Side-chain requirements for a minibinder against a TetR C-terminal domain protein

A site that combines an exposed strand edge with hydrophobic and charged side chains poses a threefold chemical problem: a binder must satisfy backbone hydrogen bonds, cover nonpolar surface and accommodate the neighbouring charges. The target here is the transcriptional regulator TetR C-terminal Firmicutes type domain-containing protein of Eisenbergiella tayi. All structures and effects on binding are computed rather than measured.

Target sequence: MFRIYSEHQNGKFYLSPYTDIMIDNDKLLIRQTLFNCIIKINCKPAWAQELLELLYMGVGEQVLLAYFKQNMSAEEAQKTVNNWLRMGVLE

Starting minibinder, 92 residues: SSREMEMIKGLIILHMLEVFSIKEAVKALEIVIKKVEEIINAPGEGEYPLVVKIPKEGGDRSFVIEMEPTKDTARELLEFLKEFKRVLEALQ

This is the structural model for those sequences.
Amino acid sequence: MFRIYSEHQNGKFYLSPYTDIMIDNDKLLIRQTLFNCIIKINCKPAWAQELLELLYMGVGEQVLLAYFKQNMSAEEAQKTVNNWLRMGVLE
Amino acid sequence: SSREMEMIKGLIILHMLEVFSIKEAVKALEIVIKKVEEIINAPGEGEYPLVVKIPKEGGDRSFVIEMEPTKDTARELLEFLKEFKRVLEALQ
């Protein structure tokens, strides 16, 4: 298990600038362009758009976890945040 | 694993250079190298905590490593860190 990232002083997470985004009717796709890692989330476009707005403004870990927990367990939400950090999608 | 180690190396490069200038990254690498050497030289076997947070002086970001390497992983990481430092020094 490892977490290697850039931590902002405000304690908030942001989407990595090295990402390409696609939202369609049933999913969000994020490609981390440096490592060529791909994330897929089955979701509605409105949910994806709101998530991206949160990450653009910066979102605290607890708020981000609460947002993911709308559609998954607390354990799954924590694993998701950790995985996004491990893939270089969050910073 | 080889795949995991390549990901670790890539993240170190990415985040060091996002947070620090080249000169600052060389200094940050010296700090990380020293901590990794302490793990390699520690008594015993198993997994050892490697927890490093290096703030950018005068900035709003910190470089963070949180992992639990074995000594074998630490030796591989050390080799990479030294090579990355040598590359950055050549760019100064």
């Amino acid at each position: 298990m490892f977490r290697i990232y850039s931590e902002h002083q405000n304690g908030k997470f942001y989407l990595s600038p090295y990402t390409d985004i696609m939202i369609d009717n049933d999913k969000l796709l994020i490609r981390q362009t440096l490592f060529n890692c791909i994330i897929k989330i089955n979701c509605k476009p409105a949910w994806a758009q709101e998530l991206l707005e949160l990450l653009y403004m910066g979102v605290g870990e607890q708020v981000l976890l609460a947002y993911f927990k709308q559609n998954m367990s607390a354990e799954e939400a924590q694993k998701t945040v950790n995985n996004w950090l491990r893939m270089g999608v969050l910073e | 694993s080889s795949r995991e180690m390549e990901m670790i190396k890539g993240l170190i490069i990415l985040h060091m250079l996002e947070v620090f200038s080249i000169k600052e990254a060389v200094k940050a690498l010296e700090i990380v190298i020293k901590k990794v050497e302490e793990i390699i030289n520690a008594p015993g076997e198993g997994e050892y905590p490697l927890v490093v947070k290096i703030p950018k002086e005068g900035g709003d970001r910190s470089f963070v490593i949180e992992m639990e390497p074995t000594k074998d992983t630490a030796r591989e990481l050390l080799e990479f860190l030294k090579e990355f430092k040598r590359v950055l020094e050549a760019l100064q």

In the starting model, the binder's second strand and the adjoining loop pair with target residues Arg3 to Gln9, while its first helix lies against target Phe2, Ile4, Phe35 and their neighbours. Each trial makes one or two swaps in the parent sequence, meaning the best binder design so far.

Trial 1. The predicted effect on binding of alanine in place of Ser62 and lysine in place of Val64 is positive. Both second-strand positions keep their backbone hydrogen bonds, to target Glu7 and Tyr5 respectively. Lys64 still lies against Tyr5 and adds packing and a salt bridge with Glu7, while binder His15 loses contact with target Ile4. The new charge pair plausibly explains the gain, although neither swap is isolated. Both are carried forward.

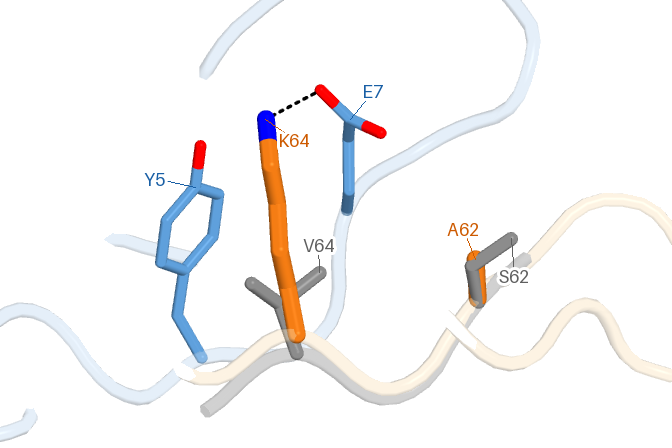
Alanine in place of Ser62 and lysine in place of Val64 beside target Tyr5 and Glu7, with old side chains gray, new ones orange and target residues blue. These views use one predicted model apiece and draw its polar contacts as dashes; the text follows the consensus of the predictions, so the two can differ.

Trial 2. Per the model, aspartate in place of Leu11 probably impairs recognition of the target severely. Leu11, on the first helix, nestles among target Phe2, Ile4, Phe35 and Arg86, whereas the variant cannot be placed reliably. Burying a carboxylate in this mostly nonpolar setting is presumably too costly, even with an arginine nearby.

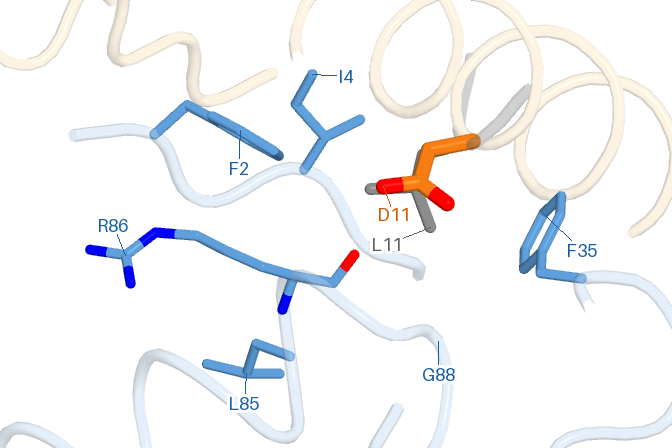
Aspartate in place of Leu11, with target Phe2, Ile4, Phe35 and Arg86.

Trial 3. Assuming the binder acquires tyrosine in place of Met7, the complex is expected to be less stable. The helical methionine touches target Phe35, Cys37 and Met87, but tyrosine retains only Phe35. A rigid ring seems less able to follow this surface than a flexible chain.

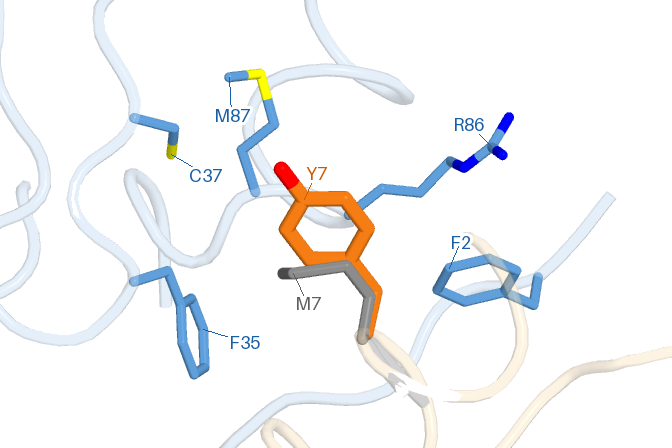
Tyrosine in place of Met7, near target Phe35, Cys37 and Met87.

Trial 4. Compared with the parent sequence, valine in place of Lys64 with leucine in place of Ile65 is predicted to reduce affinity. Valine still contacts target Tyr5 and Glu7 but cannot form the salt bridge. Leucine keeps the contact with target Ile4, which binder His15 also regains. The lost charge pair is the likeliest cause, though leucine's lower strand propensity may contribute.

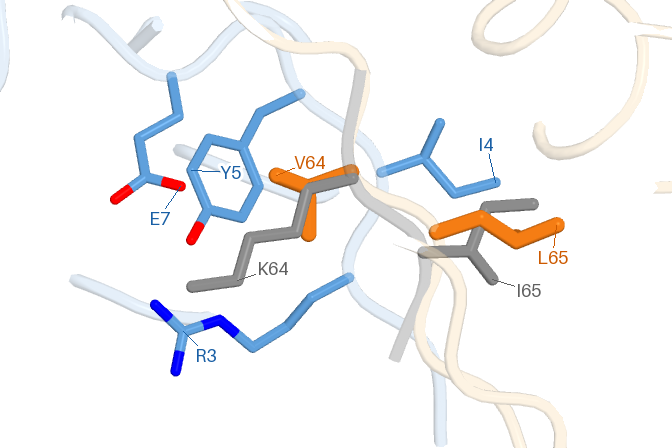
Valine in place of Lys64 and leucine in place of Ile65, opposite target Ile4, Tyr5 and Glu7.

Trial 5. The computed effect of serine in place of Asp60 on binding is strongly negative. This loop residue makes a backbone hydrogen bond to target Gln9 in the parent sequence, but the variant yields no dependable complex. Serine could make the same bond, so the contacts do not explain the loss.

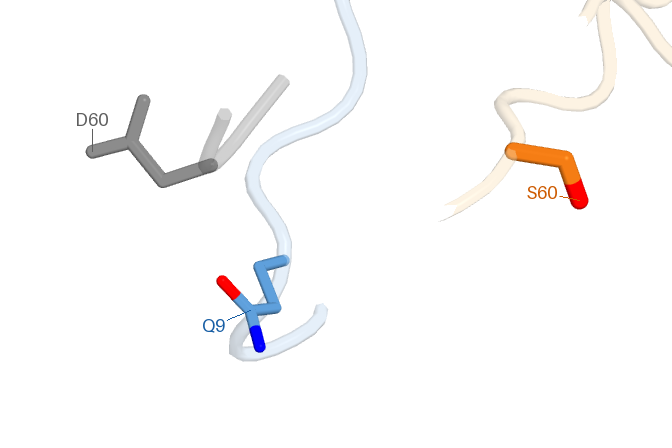
Serine in place of Asp60, beside target Gln9.

Trial 6. According to the model, methionine in place of Leu14 probably enhances recognition of the target. Either side chain reaches from the helix to target Tyr18, Leu34 and Phe35. Elsewhere, binder Glu18 gains contact with target Pro17, and binder Glu66 loses its salt bridge to target Arg3. The longer, unbranched methionine may simply fit the same patch better. It joins the parent sequence.

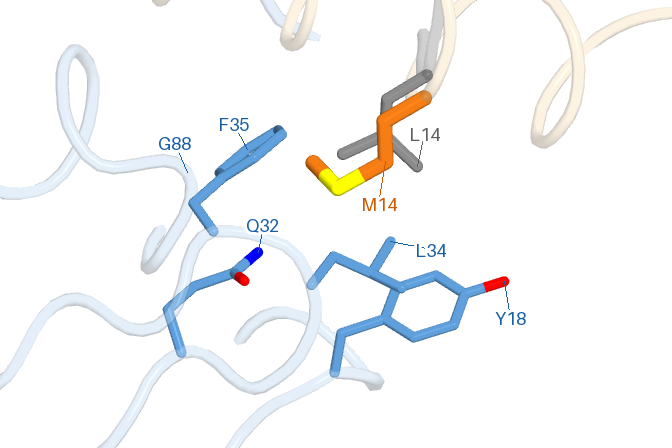
Methionine in place of Leu14, with target Tyr18, Leu34 and Phe35.

Trial 7. If the binder acquires phenylalanine in place of Met7, the modelled complex is much less stable. Methionine rests on target Phe35 and Met87 in the parent sequence, while the variant has no well-defined binding mode. Together with the tyrosine result, this suggests that aromatic rings suit the position poorly.

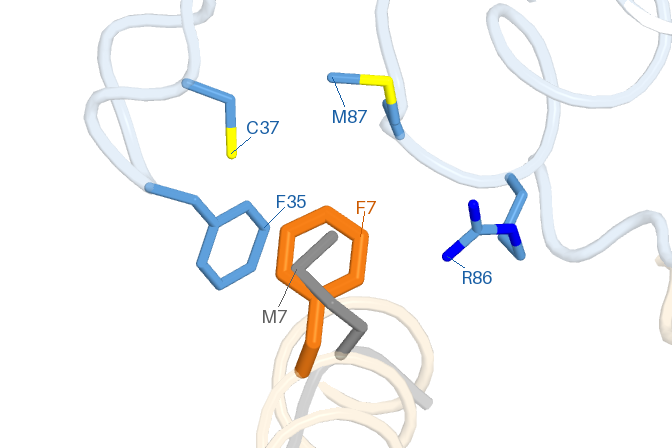
Phenylalanine in place of Met7, near target Phe35, Arg86 and Met87.

Trial 8. Methionine in place of Arg61 is predicted to reduce affinity sharply relative to the parent sequence. From the second strand, the arginine hydrogen-bonds to target Ser6 and His8, leans on that histidine and forms a salt bridge with target Glu91. With methionine, the binder's placement becomes uncertain. Chain length alone apparently cannot replace the charge and hydrogen-bond donors of the guanidinium group.

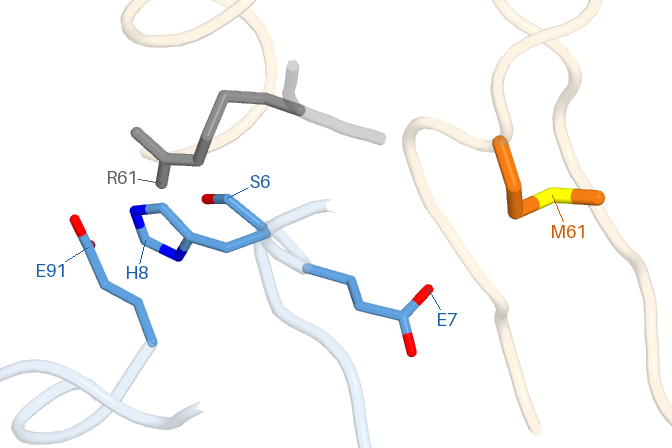
Methionine in place of Arg61, with target Ser6, His8 and Glu91.

Trial 9. The modelled effect of tyrosine in place of Ala62 on binding is strongly negative. Alanine meets target Glu7 only through its backbone, and no credible complex emerges with tyrosine. Since serine and alanine both support this pairing, the large ring may crowd its surroundings.

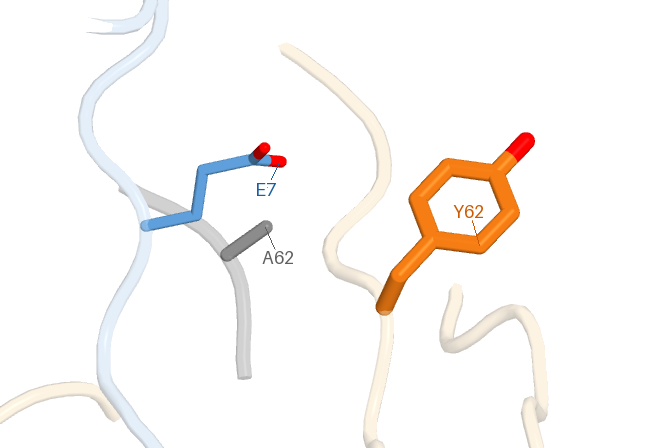
Tyrosine in place of Ala62, opposite target Glu7.

Trial 10. Per the model, arginine in place of Lys53 with leucine in place of Ala62 probably impairs recognition greatly. In the parent sequence, target Glu7 forms a salt bridge with Lys53 of the binder's first strand and a backbone bond with Ala62; the variant's contacts cannot be assigned. Arginine preserves the charge, so bulk at position 62 is again suspect, though the swaps are not separated.

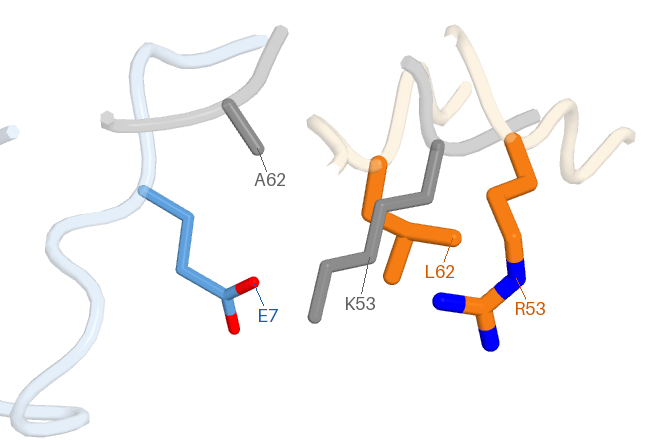
Arginine in place of Lys53 and leucine in place of Ala62, beside target Glu7.

Trial 11. Assuming the binder acquires valine in place of both Ile8 and Lys64, the complex is predicted to be less stable. Helix position 8 still touches target Phe2 and Ile4, and binder His15 regains Ile4, but position 64 loses its packing and salt bridge with target Glu7. That loss echoes trial 4, although the smaller Val8 may also fill its space less well.

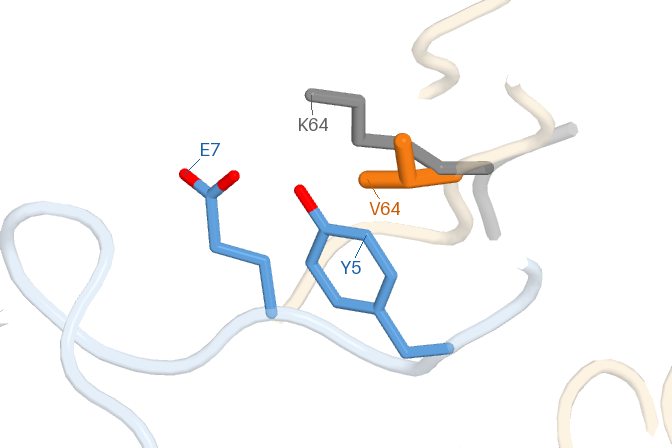
Valine in place of Lys64, with target Tyr5 and Glu7.

Trial 12. Leucine in place of Ile8 with tyrosine in place of Lys64 is predicted to reduce affinity far below that of the parent sequence. Ile8 ordinarily covers target Phe2 and Ile4, and Lys64 pairs with target Glu7, but this variant finds no reliable orientation. Altered branching in the helix, lost charge on the strand or the added ring could each be responsible.

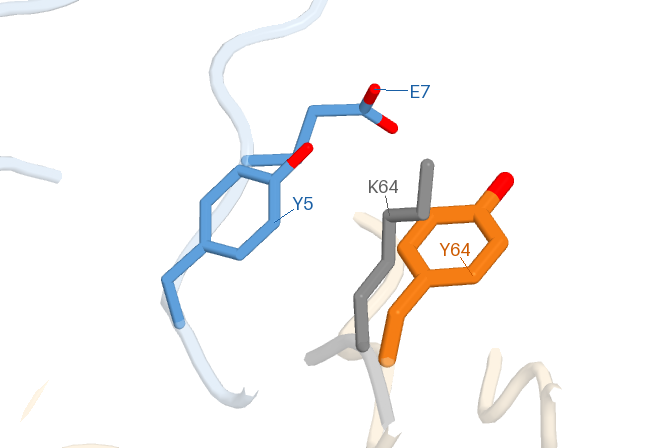
Tyrosine in place of Lys64, with target Tyr5 and Glu7.

Trial 13. The predicted effect on binding of phenylalanine in place of Ile12 and valine in place of Arg61 is strongly negative. Neither the helical contact of position 12 with target Ile4 nor the rest of the interface can be modelled with confidence. Losing the arginine's polar bonds may suffice, as trial 8 suggests, so phenylalanine's own effect is unknown.

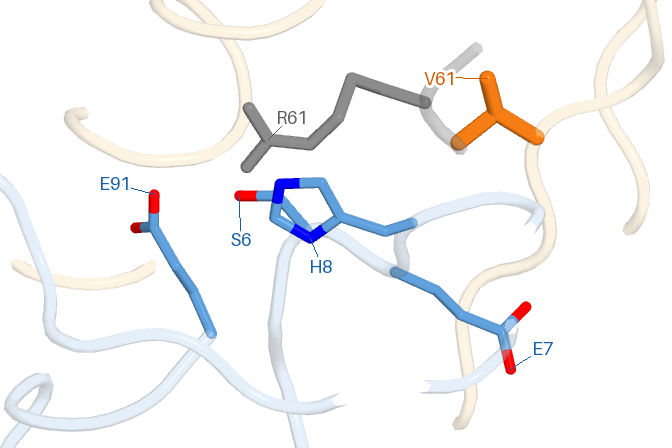
Valine in place of Arg61, near target Ser6, His8 and Glu91.

Trial 14. In the model, arginine in place of Met7 with lysine in place of Val51 probably enhances recognition of the target. Arginine keeps methionine's contacts with target Phe35 and Met87, and also lies against target Arg86 and hydrogen-bonds to its backbone. Position 51, on the first strand, has no persistent target contact before or after. A flexible chain with a polar tip at position 7 is thus the likelier source of the gain, though it is not tested alone. Both swaps are retained.

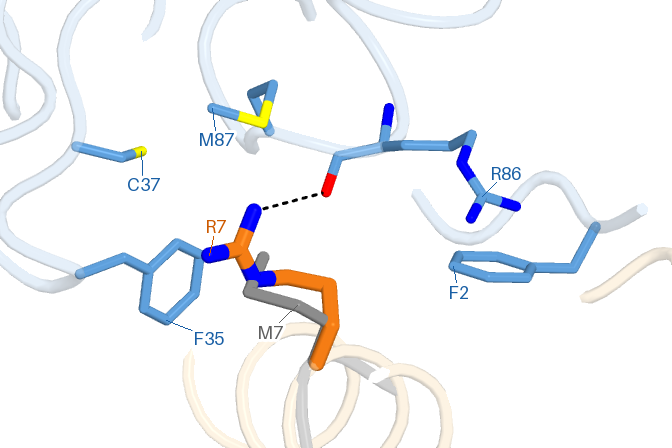
Arginine in place of Met7, with target Phe35, Arg86 and Met87.

Trial 15. Should the binder acquire glutamate in place of His15 and asparagine in place of Lys53, the complex is expected to be far less stable. The helical histidine touches target Tyr5 and Ser6, hydrogen-bonding to the serine's backbone and side chain, while Lys53 pairs with target Glu7. No trustworthy arrangement remains after the swaps. Lost polar bonds and a more negative charge near target Glu7 and Glu91 may both matter.

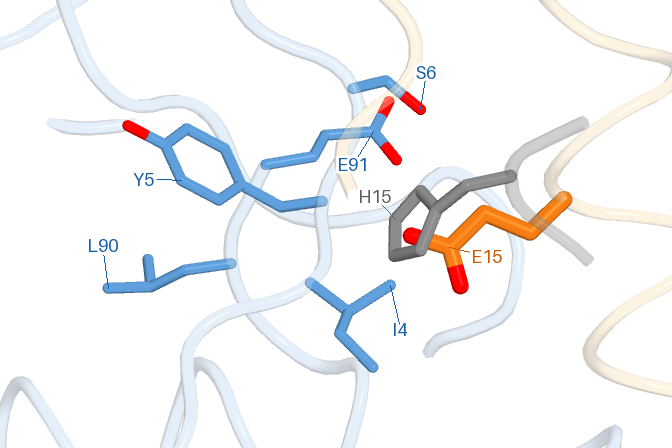
Glutamate in place of His15, near target Tyr5, Ser6 and Glu91.

Trial 16. Aspartate in place of Glu4 is predicted to roughly preserve affinity. Near the start of the helix, either acid contacts target Phe2 and forms a salt bridge with target Arg86, so the shorter chain appears sufficient. Binder Arg7 additionally touches target Phe2, without evident benefit, and the parent sequence keeps Glu4.

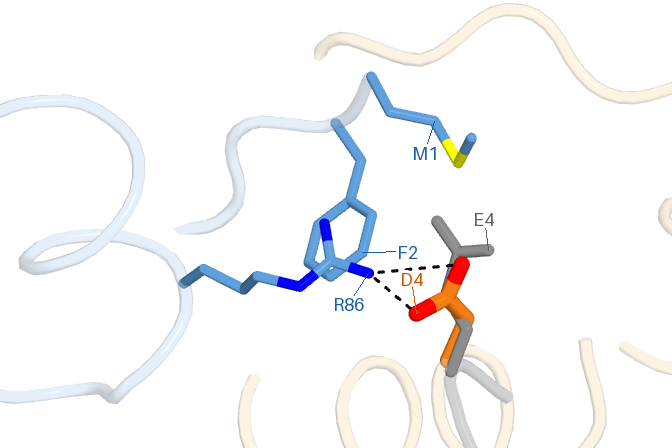
Aspartate in place of Glu4, with target Met1, Phe2 and Arg86.

Trial 17. The computed effect on binding of serine in place of Ala62 and valine in place of Lys64 is negative. The backbone bonds to target Glu7 and Tyr5 persist, but the salt bridge from position 64 to Glu7 disappears. This reversal of trial 1 supports the value of the charge pair, again without separating the two swaps.

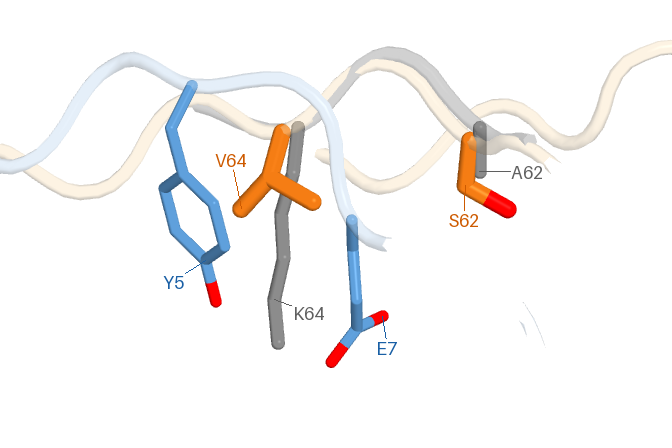
Serine in place of Ala62 and valine in place of Lys64, opposite target Tyr5 and Glu7.

The best design is that of trial 14, which carries Arg7, Met14, Lys51, Ala62 and Lys64. Its interface is modelled with confidence, and its predicted binding is far better than that of the starting design.

Final sequence: SSREMERIKGLIIMHMLEVFSIKEAVKALEIVIKKVEEIINAPGEGEYPLKVKIPKEGGDRAFKIEMEPTKDTARELLEFLKEFKRVLEALQ

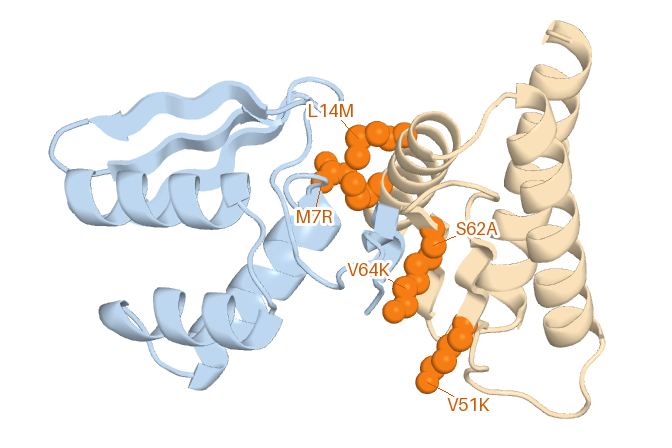
The whole final complex, with the target pale blue, the binder pale orange and side chains that differ from the start as orange spheres.

The predictions favor a helix with an aliphatic face: binder Ile8, Leu11 and Ile12 over the patch around target Phe2 and Ile4, and methionine at position 14 against target Tyr18, Leu34 and Phe35. Position 7 appears to suit a long, flexible chain such as arginine, which reaches the backbone of target Arg86. Binder His15 supplies hydrogen bonds to target Ser6, and either acid serves at position 4.

Along the paired strand, they favor binder Asp60 in the preceding loop, Arg61 facing target His8 and Glu91, a small residue at 62, and lysines at 53 and 64 beside target Glu7. They disfavor a carboxylate at 11, aromatic rings at 7, serine at 60, bulk at 62 and loss of positive charge at 61 or 64. The preferences at positions 8, 12, 15, 53 and 64, like that for Arg7, rest on paired swaps and are correspondingly less certain.